Shaping a minibinder against RaiA

The starting design is an 87-residue minibinder that lays two helices against the ribosome-associated translation inhibitor RaiA, from the Bacteroidota/Chlorobiota group.

Target sequence: MQLRITARHFHAPEELQAHIRERIQALTRFYDGITSAHVVLTKRNGPTGGRHAEVILNVYRQQLTAEASAPTHQEAVDRCAEHLRRQLLKYKDKLRSVQQQAHR

Starting design: SKKKLLKIYKKMLAIVNAEMDIVIDKLGIVPERNPENGDVTINENGEVEEPLTPEEAKEAYDELNKEYSKAFKKYKKIVKKIKELEQ

A model of the two together, with the target as the first chain:
């Protein structure tokens, strides 16, 4: 899986990049057909904003996306990963539905 | 009690999150001169912020990267402890 991290208007620290890589790579456990991922990090926006993350996964002929805000970028990415985990499981079930009409 | 200890760790989490937040803001202030057009940053008082040389920018980034790593390690320990207390 190809992973790109874009941090807008700052250089993402190495430990943050390592955390993101670990969390996004772990998504392959739920569906192994992820070809690429793009994580976009934005600095604090507005007084109520935390740090913002958007994660875009490319799978066969489709994109799955999630975005979240949190007090830190690592928490924002963790929230995105949880949303994407659920989307990946649904996408996987959708691909199997015609071939598994009588199966659980 | 677990409730009192959990409250303490959540306060510690807020502190270390603020430490990381400060480092992220500082990482946005470490400017480099744009080699293509020589842009400089003007602060809110109309003063020109002196751009750093590539070497100075790298040194500043390396120092801030170390600060973030220290805070991130504390963050991970605190989050792990909170998860253990919430079981």

The binder's first helix faces the target's Phe10, Pro13 and Arg51, while its second runs along the target's His11 to His19 and reaches Gln74. Every structure here, and every gain, loss or tie, is computed rather than measured. Each variant is made from the running best and compared with it.

What happens with lysine in place of the binder's Tyr61 and arginine in place of Tyr75? Tyr61 rests on the target's His11 and hydrogen-bonds to the Ala12 backbone, while Tyr75 lies against its Gln74. Predicted binding is weaker. Arg75 forms a salt bridge with the target's Glu75, but Lys61 finds no lasting partner and the binder shifts. The new charge pair probably cannot repay the lost ring contacts.

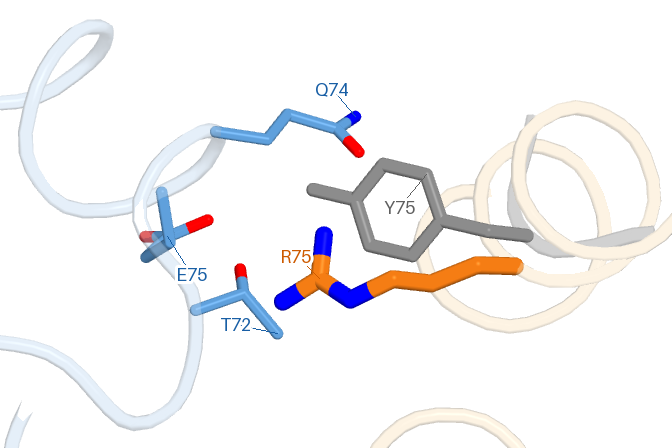
Arginine in place of Tyr75, near the target's Thr72, Gln74 and Glu75, with the old side chain gray, the new one orange and target residues blue. These views use one predicted model apiece and draw its polar contacts as dashes; the description keeps to bonds found in a majority of the models.

How about methionine in place of Asn17 and leucine in place of Tyr75, which touch the target's Thr72 and Gln74 respectively? The calculation strongly disfavors the pair. No reliable binding arrangement emerges, so there are no new contacts to explain the loss.

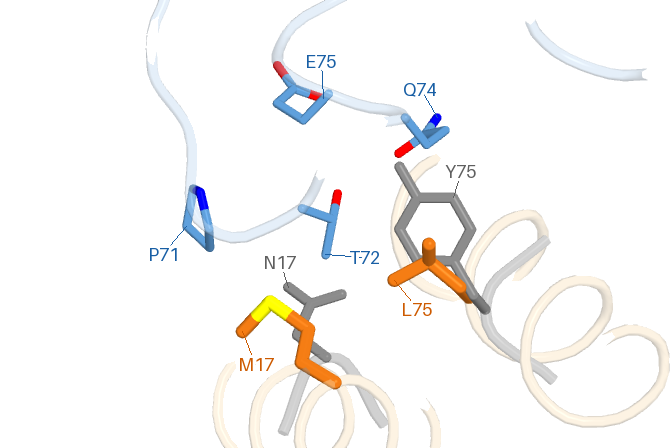
Methionine at 17 and leucine at 75, with the target's Pro71, Thr72, Gln74 and Glu75.

Suppose leucine stands in place of Ile24, which nestles against the target's Phe10, Pro13 and Arg51, and histidine in place of Tyr61, the partner of its His11? Predicted binding is much weaker, and the binder's placement becomes uncertain. A smaller ring at 61 may cover the target less well, though both mutations remain suspects.

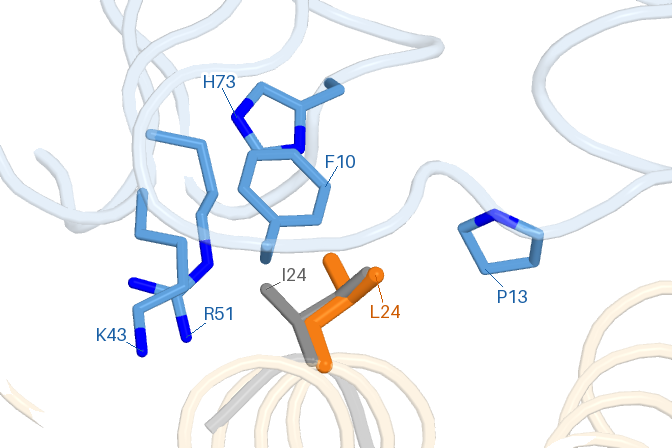
Leucine in place of Ile24, with the target's Phe10, Pro13, Lys43, Arg51 and His73.

What if leucine in place of Ile24 comes instead with tyrosine in place of Phe72, whose ring meets the target's Glu15, His19 and Gln74? Predicted binding is about the same, and the starting design stays. Leu24 keeps the target's Phe10 and Pro13, trading Arg51 for Lys43, while Tyr72 keeps Glu15 and Gln74. Leucine can evidently fill this hydrophobic site, which points toward His61 as the earlier difficulty.

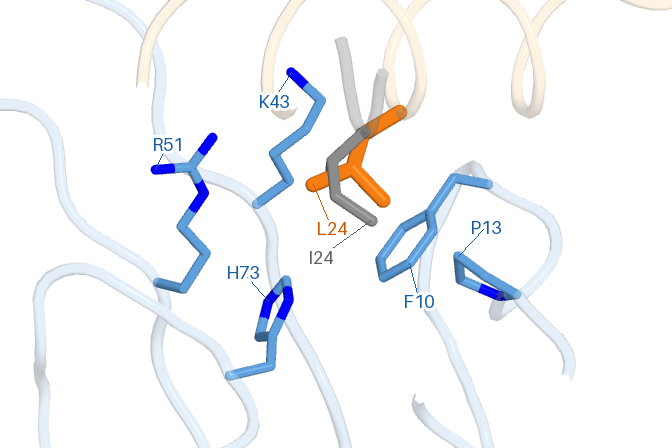
Leucine in place of Ile24, beside the target's Phe10, Pro13, Lys43, Arg51 and His73.

Now what of tyrosine in place of Phe72 together with lysine in place of Asp25, which forms a salt bridge with the target's Arg51? This variant is disfavored by the calculation and has no trustworthy pose. Since Tyr72 has just been tolerated, the likelier cause is a positive charge facing the target's arginine.

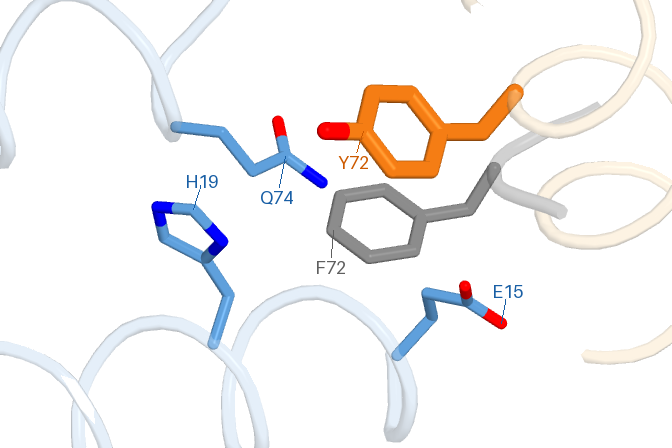
Tyrosine in place of Phe72, with the target's Glu15, His19 and Gln74.

How does the binder respond to tyrosine in place of Asp21, phenylalanine in place of Leu27 and serine in place of Tyr61? The old residues engage the target's Arg51, Pro13 and His11 respectively. Predicted binding weakens, and the model cannot place the binder with confidence. Giving up both a salt bridge and an aromatic contact is a plausible cause.

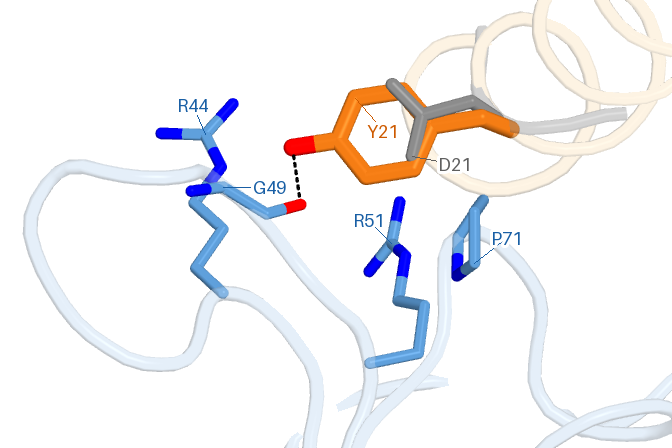
Tyrosine in place of Asp21, with the target's Arg44, Gly49, Arg51 and Pro71.

What follows from glutamate in place of Met20, which leans on the target's Gln74, and methionine in place of Ile24, at its Phe10 and Pro13? The calculation disfavors this by a wide margin, leaving the pose unresolved. An acid at 20 may sit poorly so near the target's acidic Glu75, but that is conjecture.

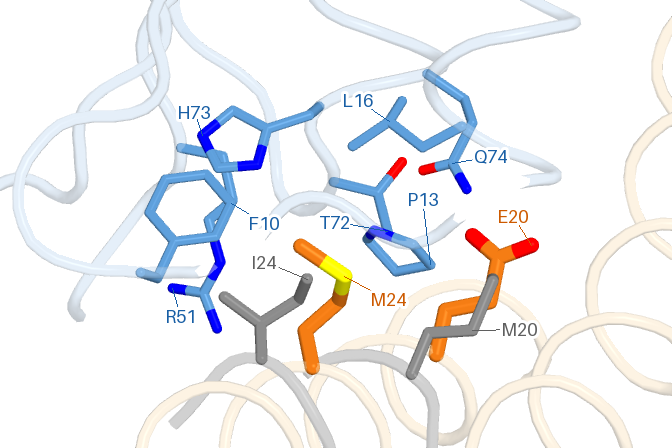
Glutamate at 20 and methionine at 24, with the target's Phe10, Pro13, Arg51, Thr72 and Gln74.

And methionine in place of Ile24, joined by histidine in place of Asn17 and tyrosine in place of Pro31? Asn17 touches the target's Thr72, while Pro31 has no regular partner. Predicted binding is stronger, and all three mutations enter the running best. In a shifted pose, His17 hydrogen-bonds to the target's Pro71 backbone, Met24 covers Phe10 and Pro13, and Tyr31 reaches His11. A broader footprint may explain the gain, though no single mutation can claim it.

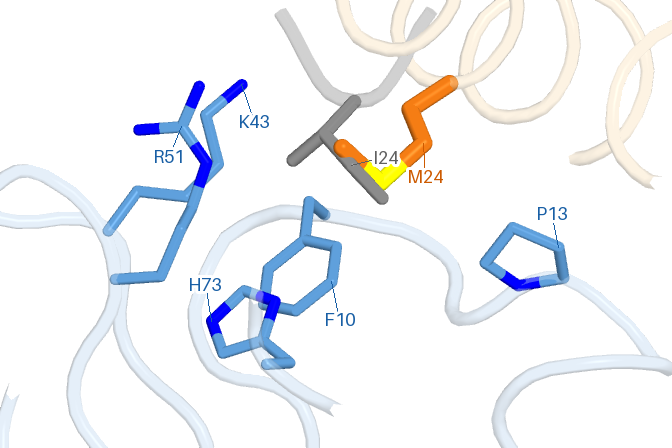
Methionine in place of Ile24, with the target's Phe10, Pro13, Lys43, Arg51 and His73.

What comes of lysine in place of Tyr31, glutamate in place of Tyr61 and tryptophan in place of Tyr75? The first two tyrosines contact the target's His11, and the third now touches its Thr72. Predicted binding is far weaker, with no dependable pose. Exchanging both rings around His11 for charged side chains probably costs too much, and it obscures whatever tryptophan does.

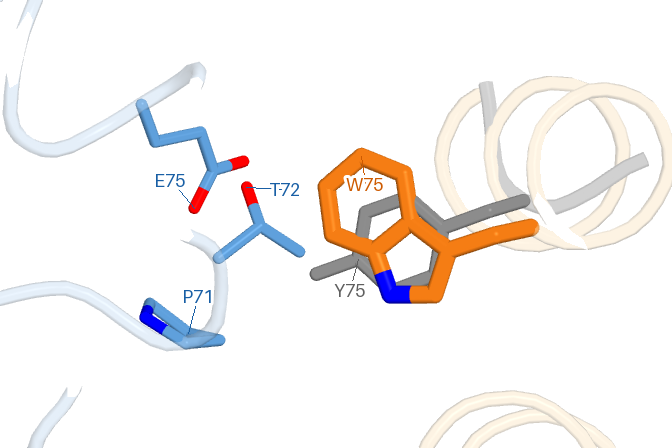
Tryptophan in place of Tyr75, with the target's Pro71, Thr72 and Glu75.

Consider glutamine in place of Tyr68 and tyrosine in place of Phe72: what would you expect? Tyr68 spans the target's Pro13 and Glu15 and hydrogen-bonds to Gln74, while Phe72 meets Glu15 and Gln74. The variant is heavily disfavored by the calculation, and its docking is uncertain. Glutamine can hydrogen-bond, but it lacks the broad flat face that position 68 seems to need.

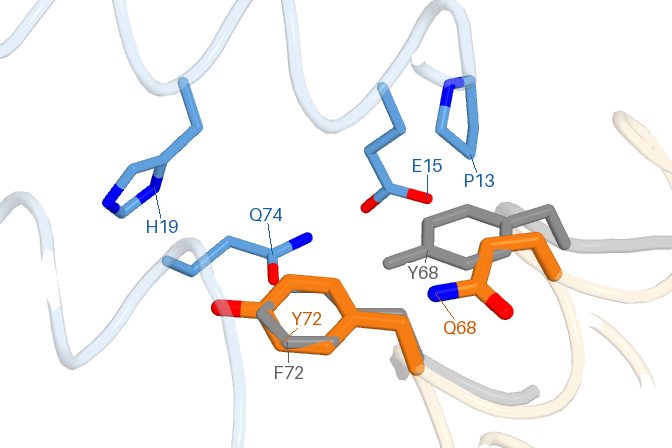
Glutamine at 68 and tyrosine at 72, with the target's Pro13, Glu15, His19 and Gln74.

What about isoleucine in place of Met24 and tryptophan in place of Leu27, both of which contact the target's Pro13? Predicted binding becomes much weaker, and no convincing pose appears. Isoleucine fits the starting design, so crowding by tryptophan is the likelier cause, in keeping with the loss when phenylalanine occupies 27.

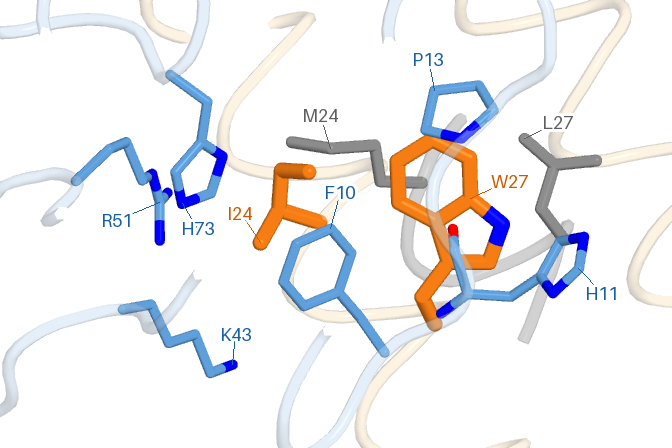
Isoleucine at 24 and tryptophan at 27, with the target's Phe10, His11, Pro13 and Arg51.

Where do we land with glutamine in place of Met20 and tyrosine in place of Phe72? Met20 now only grazes the target's Thr72, and Phe72 still lies on its Glu15 and Gln74. The calculation favors this variant, which becomes the running best. Gln20 hydrogen-bonds to the target's Gln74, Tyr72 to its His19, and the binder's His17 switches its hydrogen bond to the target's Glu75. Neutral polar groups seem to suit this polar patch, although the two mutations cannot be judged separately.

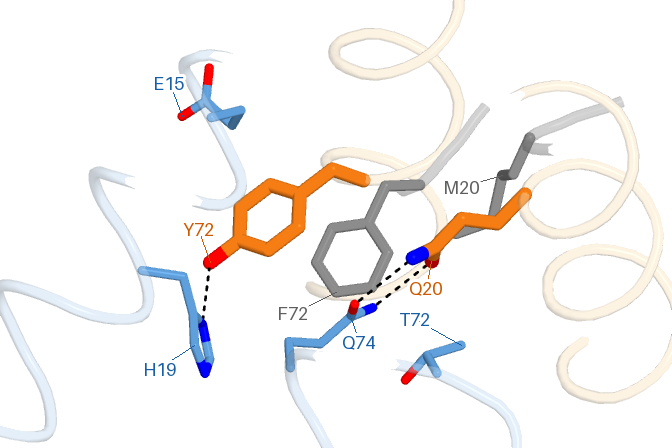
Glutamine at 20 and tyrosine at 72, with the target's Glu15, His19, Thr72 and Gln74.

Next, what is the effect of phenylalanine in place of Tyr31 and proline in place of Glu32? Tyr31 by now covers the target's His9, Phe10 and His11, while Glu32 brushes His9. Predicted binding is far weaker. The binder moves, Phe31 retains only His11, Pro32 holds nothing steadily, and His17 leaves the target's Glu75. Either the missing hydroxyl or proline's rigid backbone could unsettle this end of the helix.

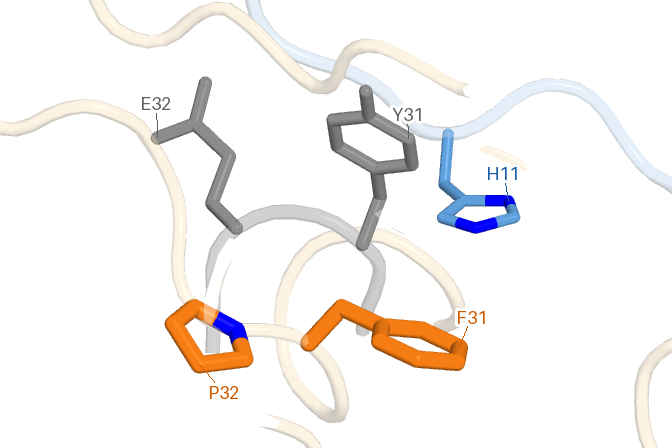
Phenylalanine at 31 and proline at 32 near the target's His11, with the old binder laid onto the new pose.

What do you make of phenylalanine in place of Asn34, a loop residue with no lasting target contact, and tryptophan in place of Tyr75, which lies against the target's Gln74 and Glu75? Predicted binding strengthens, and both mutations are carried forward. Trp75 keeps those partners, adds the target's His19 and hydrogen-bonds to its Glu75. The indole's wide face and donor nitrogen offer a plausible reason. Phe34 also stays clear of the target, though an indirect contribution remains possible.

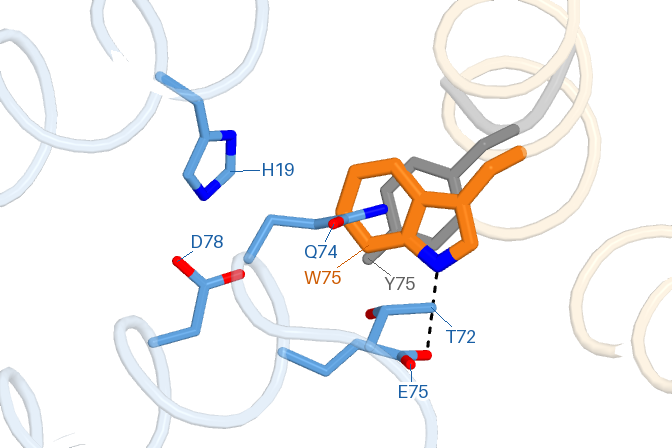
Tryptophan in place of Tyr75, with the target's His19, Thr72, Gln74, Glu75 and Asp78.

How does the design fare with asparagine in place of Asp21, which pairs with the target's Arg51, and methionine in place of Tyr31, which spans its His9 to His11? The calculation strongly disfavors the variant. Asn21 still hydrogen-bonds to Arg51, and Met31 touches the same residues as the tyrosine. The partners alone explain little, but a neutral amide cannot form a salt bridge, and a flexible chain may fit less snugly than a ring.

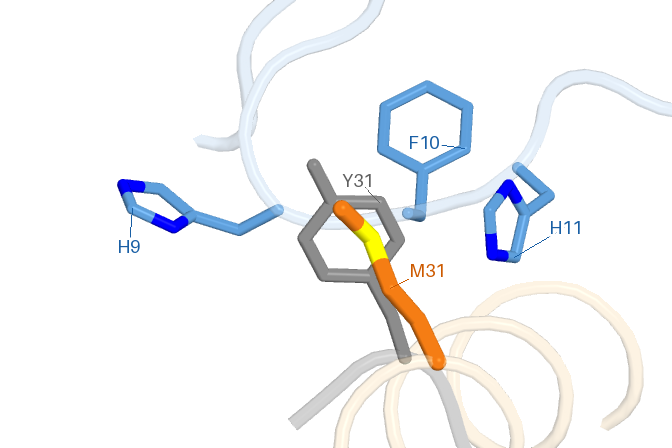
Methionine in place of Tyr31, with the target's His9, Phe10 and His11.

And serine in place of Glu32, with asparagine in place of Tyr72? Glu32 now hydrogen-bonds to the target's His9, while Tyr72 covers its Glu15, His19 and Gln74. Predicted binding is much weaker. Ser32 loses touch with the target, and Asn72 hydrogen-bonds to Glu15 and Gln74 but gives up the ring's packing and the link to His19. Both replacements are probably too small.

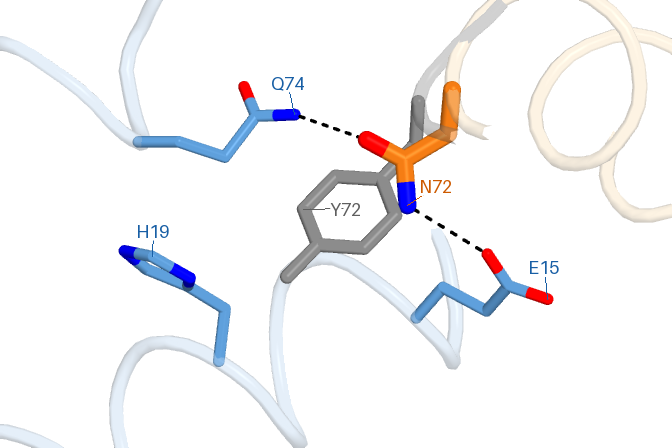
Asparagine in place of Tyr72, with the target's Glu15, His19 and Gln74.

The best design overall therefore carries His17, Gln20, Met24, Tyr31, Phe34, Tyr72 and Trp75. Its interface is confidently modelled, and its predicted binding is far stronger than at the start.

Final design: SKKKLLKIYKKMLAIVHAEQDIVMDKLGIVYERFPENGDVTINENGEVEEPLTPEEAKEAYDELNKEYSKAYKKWKKIVKKIKELEQ

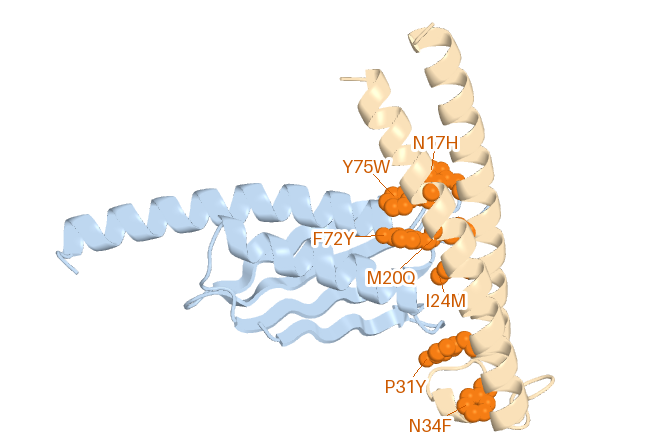
The whole final complex, with the target pale blue, the binder pale orange and side chains that differ from the start as orange spheres.

So what does RaiA want from a binder? Remembering that these mutations all come in groups, the predictions favor aromatic rings that can also hydrogen-bond: binder tyrosines at 31 and 61 around the target's His11, tyrosines at 68 and 72 across its Pro13, Glu15, His19 and Gln74, and tryptophan at 75 beside its Glu75. They favor medium-sized hydrophobic side chains at binder positions 24 and 27, over the target's Phe10 and Pro13, and aspartates at 21 and 25 facing its Arg51. Polar His17, Gln20 and Glu32 complete the binder's side, reaching the target's Glu75, Gln74 and His9 respectively.

The predictions disfavor variants that trade those rings for small or charged side chains, remove the negative charge opposite the target's Arg51, or put a bulky ring at binder position 27, an acid at 20 or proline at 32.